Scientist: The target is ORF5 from Enterobacterales, possibly just one domain of it: MACIDPTQLNKLRNLLDELSDTQATNAIYFSWGNTHQQIADMRNVTPVSVRKSLEEARKKMGLNSLDSLRSVVTTRVQVHIWLACSQLSMSCLQNQ
The starting binder is a nanobody, numbered sequentially along its chain: EVQLVESGGGLVQAGGSLRLSCVASGITFSDNPLAWYRQPPGNERDWVATIDGDKTTYADSVKGRFTVSRDNAKNTLYLQMNSLEPEDTATYYCWDHVLAIWGQGTLVTVSS

A model of the two together, with the target as the first chain:
Amino acid sequence: MACIDPTQLNKLRNLLDELSDTQATNAIYFSWGNTHQQIADMRNVTPVSVRKSLEEARKKMGLNSLDSLRSVVTTRVQVHIWLACSQLSMSCLQNQ
Amino acid sequence: EVQLVESGGGLVQAGGSLRLSCVASGITFSDNPLAWYRQPPGNERDWVATIDGDKTTYADSVKGRFTVSRDNAKNTLYLQMNSLEPEDTATYYCWDHVLAIWGQGTLVTVSS
């Protein structure tokens, strides 16, 4: 990813501080539109473990559906990226 | 500077009531989903209640006793806690799901 420095890549998981690292990783991939199977393939785990992880993440975040989980994670990440890009007059938008 | 400041905690007898408040400064809550969490002494932080637009949801342990609400004009999130039990003893935290920041917390102690 051309516009993200290594320190900011680590910050994506930190935005989901209510979740474990595994739950945060799965939730981020899920918010990008991946299915349980696609996440399982990318992470070399089973789809059952991905489904369980996303359900536990939903419960920890107090959300009533996986659709709400996707929406909250997407919005949180997008808002923080936008703020970071705005503050730095960023080359991020130029390097997509 | 963006801050969430919780208040309203204290010592109360079992069966009593408290109302917690959380005021945001440096930012407006807007339509962000908001939540209350609590951390009992020596335990992990647990979800308590969420308000997202007109929808409210509650942890099973507090359902029927706690009510979450918001006043956007005052930039404030509330938690009305009724029929308090000793198990409700914890530090209560305000949370904005979009901004992902915690306040300092407000301690609630329920004595038997």
Where does it sit?

Colleague: Across helices and loops of the target, around Asp17 and Glu18, Lys60 to Asn64, and Val72 to His80. The nanobody meets them with CDR2, CDR3 and some framework residues. Every structure and outcome here is a computer prediction, not a measurement. Each mutant is compared with the baseline, the best design so far.

Scientist: The first mutant combines p.Thr50His in CDR2 with p.Trp95Asp and p.Ala100Glu in CDR3. Thr50 hydrogen-bonds to the target's Gly62 backbone, Trp95 lies against its Glu18 and hydrogen-bonds to it, and Ala100 rests on its Arg76. Does this hurt binding?

Colleague: Yes, predicted binding suffers badly, and no reliable placement emerges. An aspartate facing the target's Glu18 could be repelled, but the blame can't be assigned to one mutation.

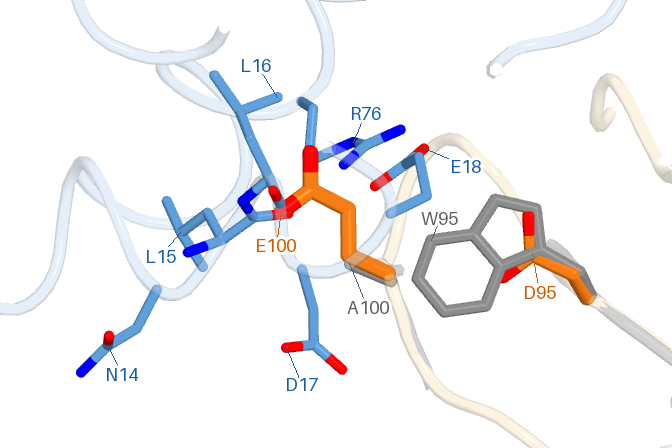
p.Ala100Glu and p.Trp95Asp are laid onto the earlier pose near target Glu18 and Arg76, with old side chains gray, new ones orange and target residues blue. These views use one predicted model apiece and draw its polar contacts as dashes; a bond that most other predictions lack is treated as absent in the text.

Scientist: Next are p.Pro33Arg in CDR1, p.Thr50Val and p.Val98Thr in CDR3. Pro33 grazes target Val72, Thr50 has its backbone bond, and Val98 leans on target Thr75 and Val79. Is the interaction likely to suffer?

Colleague: Yes, severely, and the predicted position is uncertain. Valine cannot make Thr50's hydrogen bond, and threonine makes position 98 more polar. Either could contribute, as could the bulky arginine.

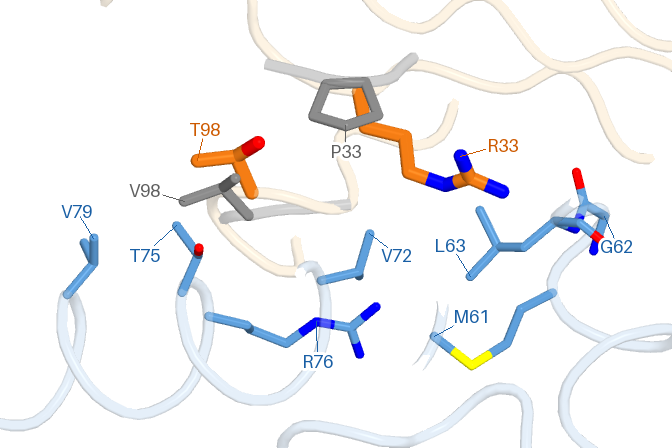
p.Val98Thr and p.Pro33Arg are laid onto the earlier pose near target Val72, Thr75 and Val79.

Scientist: Take p.Thr50Asn alone, replacing the hydroxyl that bonds to target Gly62. Does it bind less well than the baseline?

Colleague: No, it is predicted to bind better and becomes the baseline. Asn50 bonds to the backbone of target Met61 as well as Gly62, so its longer amide may suit that exposed backbone. Binder Glu44 gains a salt bridge to target Lys60, and binder Trp102 settles against target Glu18. Meanwhile binder His97 loses its contact with target Val72 and its side-chain bonds to Met61 and Arg76.

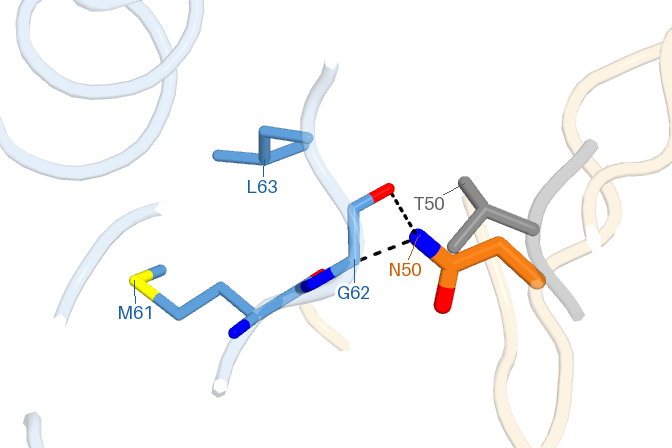
p.Thr50Asn is shown beside target Met61, Gly62 and Leu63.

Scientist: Now p.Lys55Arg in CDR2, with p.Leu99Ser and p.Ala100Pro in CDR3. Lys55 has no lasting contact, Leu99's backbone bonds to target His80, and Ala100 touches target Leu15 and Arg76. Should I expect binding to stay intact or change?

Colleague: Expect a change, much for the worse, with no dependable pose. Proline might distort CDR3, though its effect isn't separated from the others.

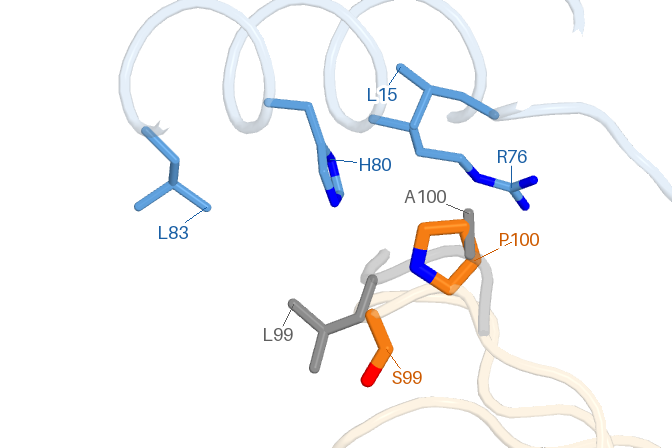
p.Ala100Pro and p.Leu99Ser are shown near target Leu15, Arg76 and His80.

Scientist: In CDR3, His97 now bonds to target Arg76 only through its own backbone. Quick check on p.His97Tyr: gain, loss or wash?

Colleague: A large predicted loss. The binder finds no convincing placement, so contacts can't explain it. Perhaps the larger ring fits poorly among this baseline's neighbouring side chains.

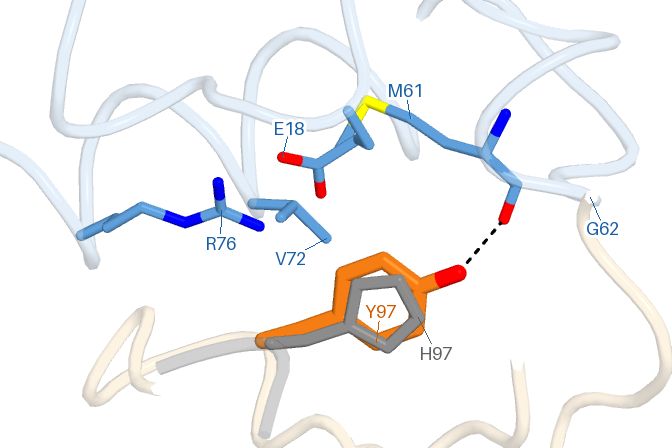
p.His97Tyr is shown near target Met61, Val72 and Arg76.

Scientist: Consider p.Val98Ile, p.Leu99Phe and p.Ala100Glu. Val98 touches target Val79, Leu99's backbone holds target His80, and Ala100 meets target Leu15 and Arg76. Do they sacrifice binding strength?

Colleague: Yes, a great deal of predicted strength, and the pose is unresolved. Every replacement is larger, so crowding is plausible. Any attraction between glutamate and target Arg76 apparently doesn't compensate.

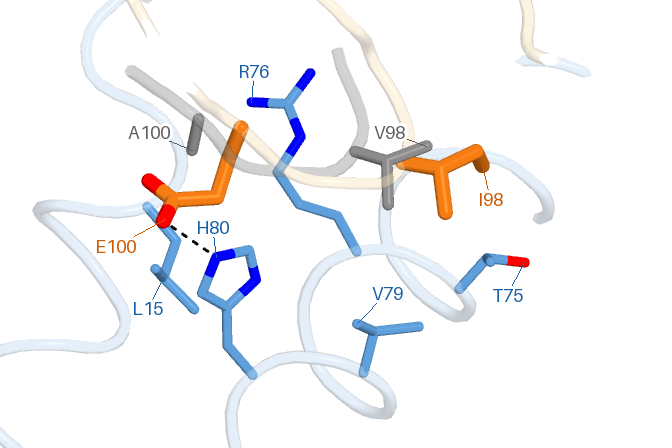
p.Ala100Glu and p.Val98Ile are shown near target Leu15, Arg76 and Val79.

Scientist: Then p.Thr57Leu in CDR2, with p.Trp95His and p.His97Tyr. Thr57 only brushes target Gly62, Trp95 sits against target Glu18 and bonds to it, and His97 has its backbone bond to target Arg76. Does this combination hurt binding?

Colleague: No, the prediction is that it helps, and this is the new baseline. Leu57 rests on target Asn64, and His95 hydrogen-bonds to target Glu18 and Arg76. Tyr97 keeps the backbone bond, touches target Val72 and bonds to the Met61 backbone, which binder Asn50 releases. Since tyrosine fares so poorly alone, it seems to depend on its companions. Shrinking residue 95 may make room for it, but that isn't isolated.

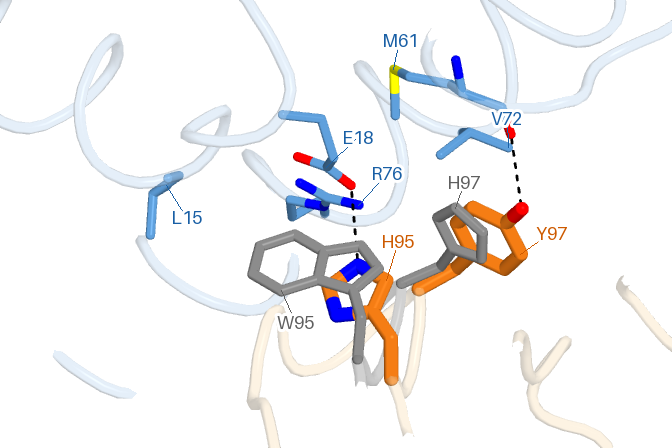
p.His97Tyr and p.Trp95His are shown with target Glu18, Met61, Val72 and Arg76.

Scientist: Leu99 bonds through its backbone to target His80. Is p.Leu99Pro likely to harm the interaction?

Colleague: Yes, the prediction is weaker binding. Pro99 makes no steady contact, although binder Val98 now touches target Arg76. Proline has no backbone NH and restricts the loop's shape, either of which could cost the His80 bond.

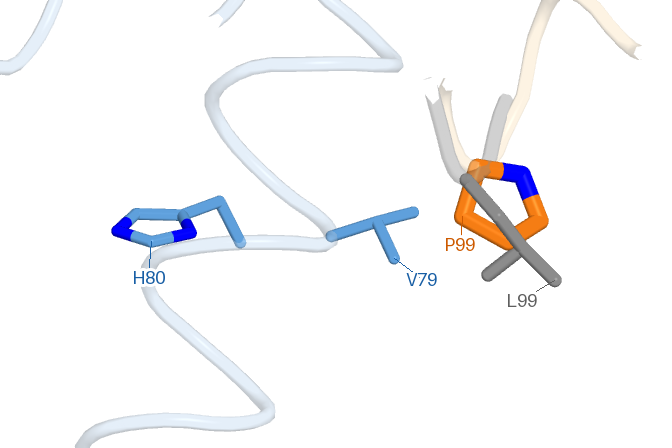
p.Leu99Pro is shown near target Val79 and His80.

Scientist: Leu57 lies against target Asn64. Does the p.Leu57Ile mutant bind less well than the baseline?

Colleague: Yes, far less well in the prediction. Ile57 still touches Asn64, so the contacts don't explain the drop. Branching next to the backbone may be awkward here.

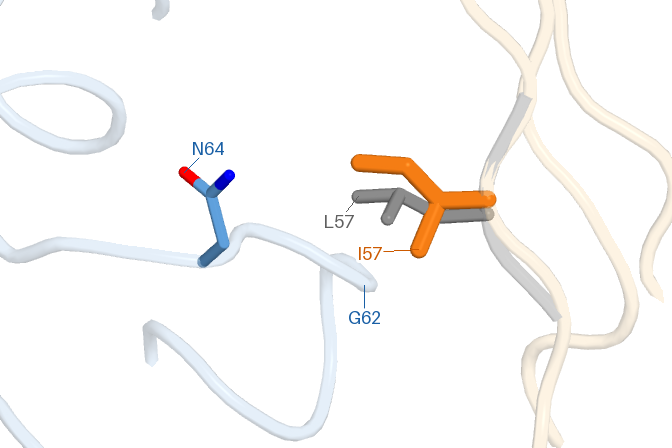
p.Leu57Ile is shown beside target Gly62 and Asn64.

Scientist: Asn50 now bonds only to the target's Gly62 backbone. Should reverting it with p.Asn50Thr leave binding intact or change it?

Colleague: Change it, for the worse, as modelled. Thr50 keeps that bond, and binder Leu57 and Tyr97 even gain contact with target Leu63. Asparagine is again preferred, though the contacts don't show why.

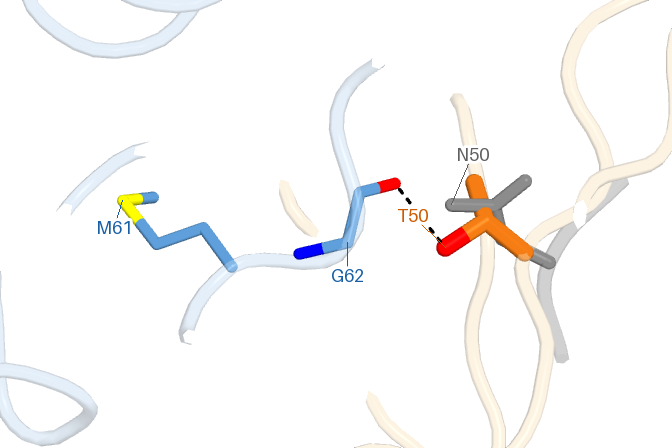
p.Asn50Thr is shown beside target Met61 and Gly62.

Scientist: Ala100 rests on target Arg76. What about p.Ala100Pro alone: gain, loss or wash?

Colleague: A predicted loss. Pro100 still touches Arg76, but binder Tyr97 loses target Val72, and binder Leu99 loses its bond to target His80. The rigid ring probably shifts the neighbouring stretch of CDR3.

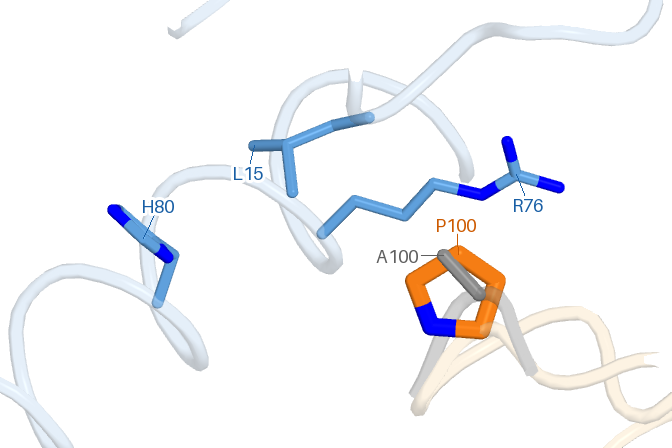
p.Ala100Pro is shown near target Leu15, Arg76 and His80.

Scientist: Val98 sits against target Thr75 and Val79. Does p.Val98Tyr sacrifice strength?

Colleague: No, predicted strength improves, and this mutant becomes the baseline. Tyr98 lies on Thr75 and no longer touches Val79. A broad ring may cover that helix surface better, though the contacts alone don't account for the gain.

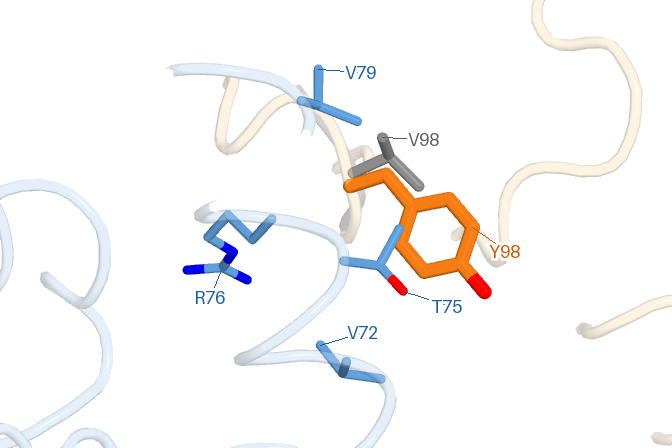
p.Val98Tyr is shown with target Thr75 and Val79.

Scientist: With Tyr98 lying on target Thr75, does p.Tyr98Gln hurt binding?

Colleague: Yes, predicted binding falls sharply, leaving no trustworthy pose. Valine and tyrosine both offer a nonpolar surface, which a flexible, polar glutamine probably cannot replace.

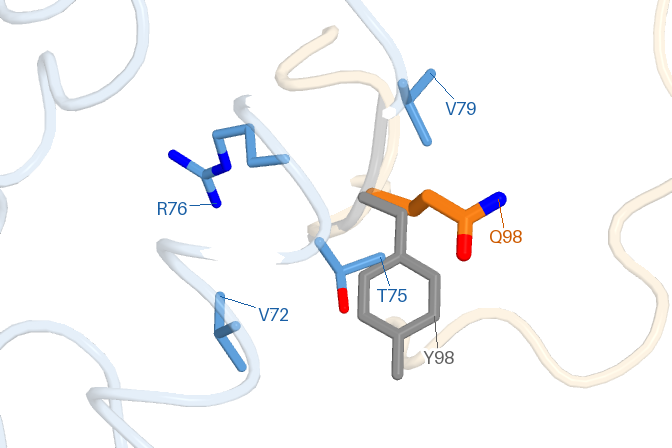
p.Tyr98Gln is shown near target Thr75 and Val79.

Scientist: Tyr97 nestles against target Met61 and Val72, bonds to the Met61 backbone, and uses its own backbone to hold target Arg76. Is p.Tyr97Trp likely to damage the interaction?

Colleague: Yes, heavy damage is predicted, and the placement becomes unreliable. Tryptophan is bulkier and lacks the hydroxyl, so it may neither fit the space nor reach the same backbone partner.

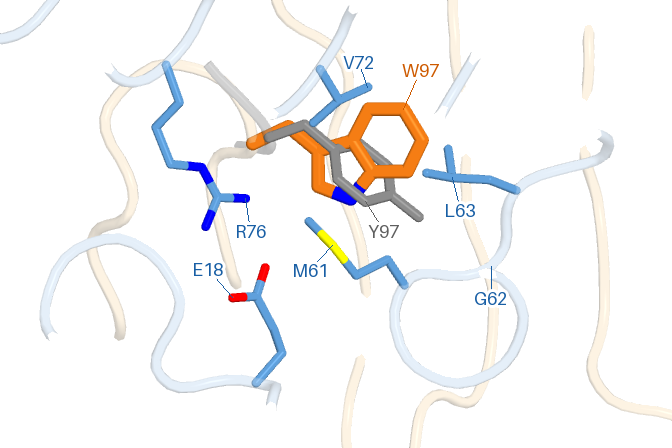
p.Tyr97Trp is shown near target Met61, Val72 and Arg76.

Scientist: Next come p.Asn50His, p.His95Asn and p.Tyr97Ile. The old residues bond to target Gly62, to Glu18 and Arg76, and to Met61 and Arg76, respectively, and Tyr97 also touches Val72. Does this mutant bind less well?

Colleague: Yes, it is expected to bind far less well, with no settled pose. Much of the central hydrogen bonding is probably disturbed at once, so no single mutation can be blamed.

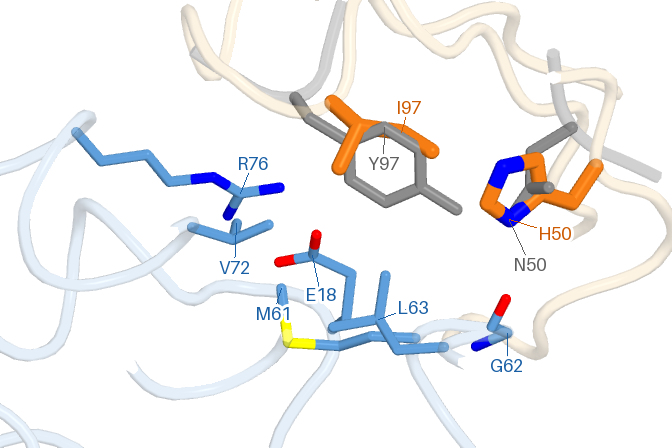
p.Tyr97Ile and p.Asn50His are shown near target Met61, Gly62 and Val72.

Scientist: Back to Leu57, against target Asn64. Should I expect p.Leu57Arg to leave binding intact or change it?

Colleague: Expect it to stay about intact, so the baseline keeps leucine. Arg57 still touches Asn64 and adds a bond to the target's Gly62 backbone, while binder Tyr97 picks up target Leu63. But the new positive charge sits near the target's Arg58, and repulsion may cancel those gains.

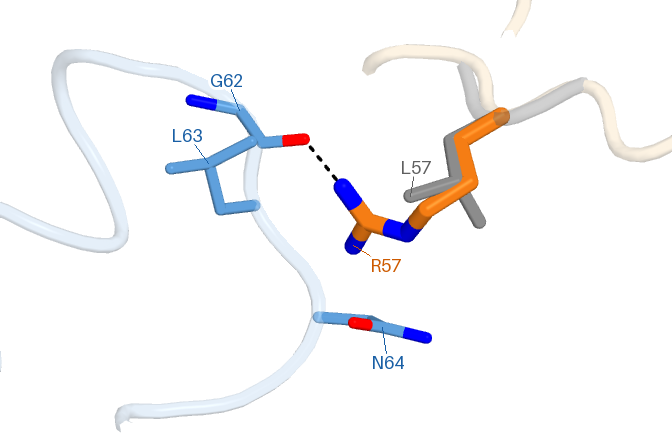
p.Leu57Arg is shown beside target Gly62, Leu63 and Asn64.

Scientist: Suppose p.Asn50Thr, p.Leu57Thr and p.His95Trp restore the starting residues. Currently Asn50 bonds to target Gly62, Leu57 touches target Asn64, and His95 bonds to target Glu18 and Arg76. Gain, loss or wash?

Colleague: A loss, by prediction. Thr50 keeps its bond, but Thr57 merely skims Gly62, and Trp95 engages Glu18 without Arg76. Binder Trp102 loses contact with target Glu18, while Tyr97 gains target Leu63. The missing Asn64 and Arg76 contacts may matter, but p.Asn50Thr is unfavorable even alone.

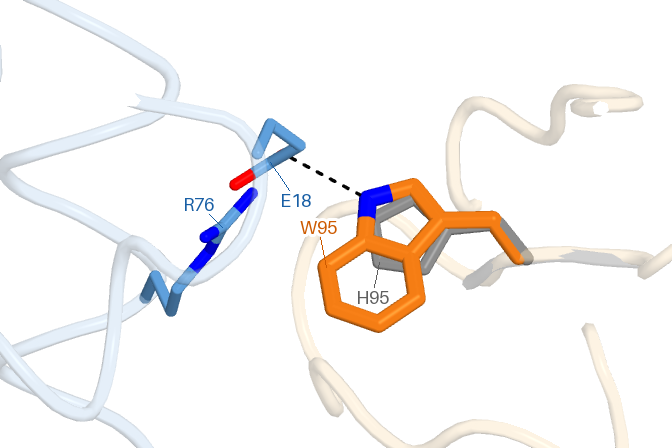
p.His95Trp is shown with target Glu18 and Arg76.

Scientist: Now p.Tyr97Asn, p.Tyr98Val and p.Leu99Asn. Tyr97 engages target Met61, Val72 and Arg76, Tyr98 covers target Thr75, and Leu99's backbone bonds to target His80. Is strength sacrificed?

Colleague: Yes, predicted strength drops steeply. Asn97 keeps only the backbone bond to Arg76, Val98 touches target Val79, and Asn99 just grazes target Leu83. Binder Asn50 regains the target's Met61 backbone, but His95 loses its bonds to Glu18 and Arg76. Smaller side chains probably leave CDR3 poorly seated, even beyond the mutated positions.

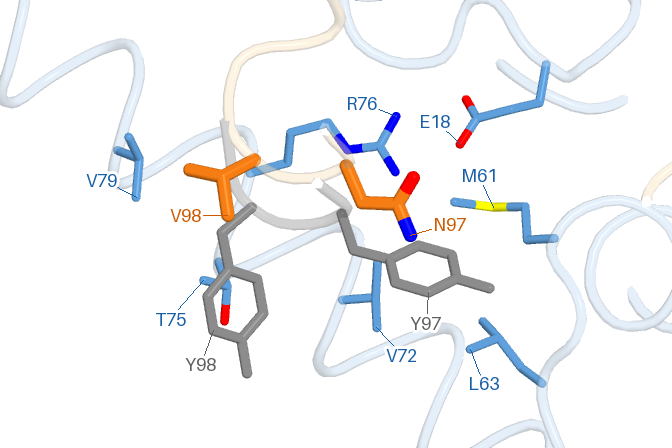
p.Tyr97Asn and p.Tyr98Val are shown with target Met61, Val72, Thr75, Arg76 and Val79.

Scientist: Which design comes out best overall?

Colleague: The one carrying p.Thr50Asn, p.Thr57Leu, p.Trp95His, p.His97Tyr and p.Val98Tyr. It is predicted to bind far better than the start, though its modelled interface is only moderately certain. Its sequence is: EVQLVESGGGLVQAGGSLRLSCVASGITFSDNPLAWYRQPPGNERDWVANIDGDKTLYADSVKGRFTVSRDNAKNTLYLQMNSLEPEDTATYYCHDYYLAIWGQGTLVTVSS

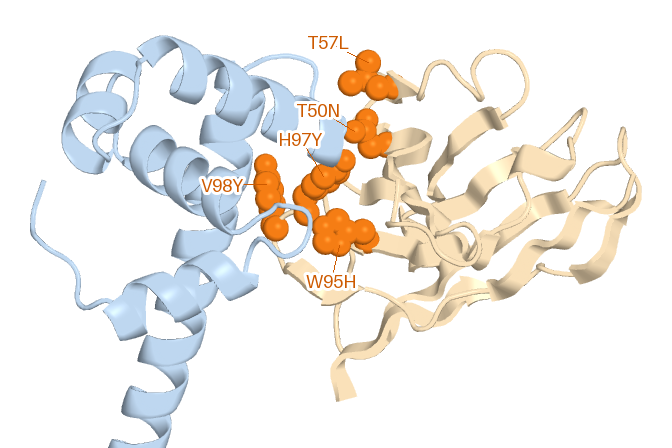
The whole final complex has the target in pale blue, the binder in pale orange and the side chains that differ from the start as orange spheres.

Scientist: So what does this target want from a binder?

Colleague: The predictions favor hydrogen bonds to its exposed backbone, from binder Asn50 to Gly62 and from binder Tyr97 to Met61, with that tyrosine's ring against Met61 and Val72. Tyr97 is favored in company with His95, which links target Glu18 and Arg76, and Leu57, which meets target Asn64. Arginine serves about equally well at 57. They also favor tyrosine at 98 over target Thr75, and Leu99 and Ala100 left in place against target His80 and Arg76. In the framework, Tyr37, Arg45, Trp47 and Trp102 support the interface around target Asp17, Glu18 and Lys60 to Gly62.

They argue against proline at 99 or 100, glutamine at 98, tryptophan at 97, isoleucine at 57 and a return to threonine at 50. They also suggest judging position 97 together with its neighbours, since the same tyrosine is costly alone and part of a gain in combination.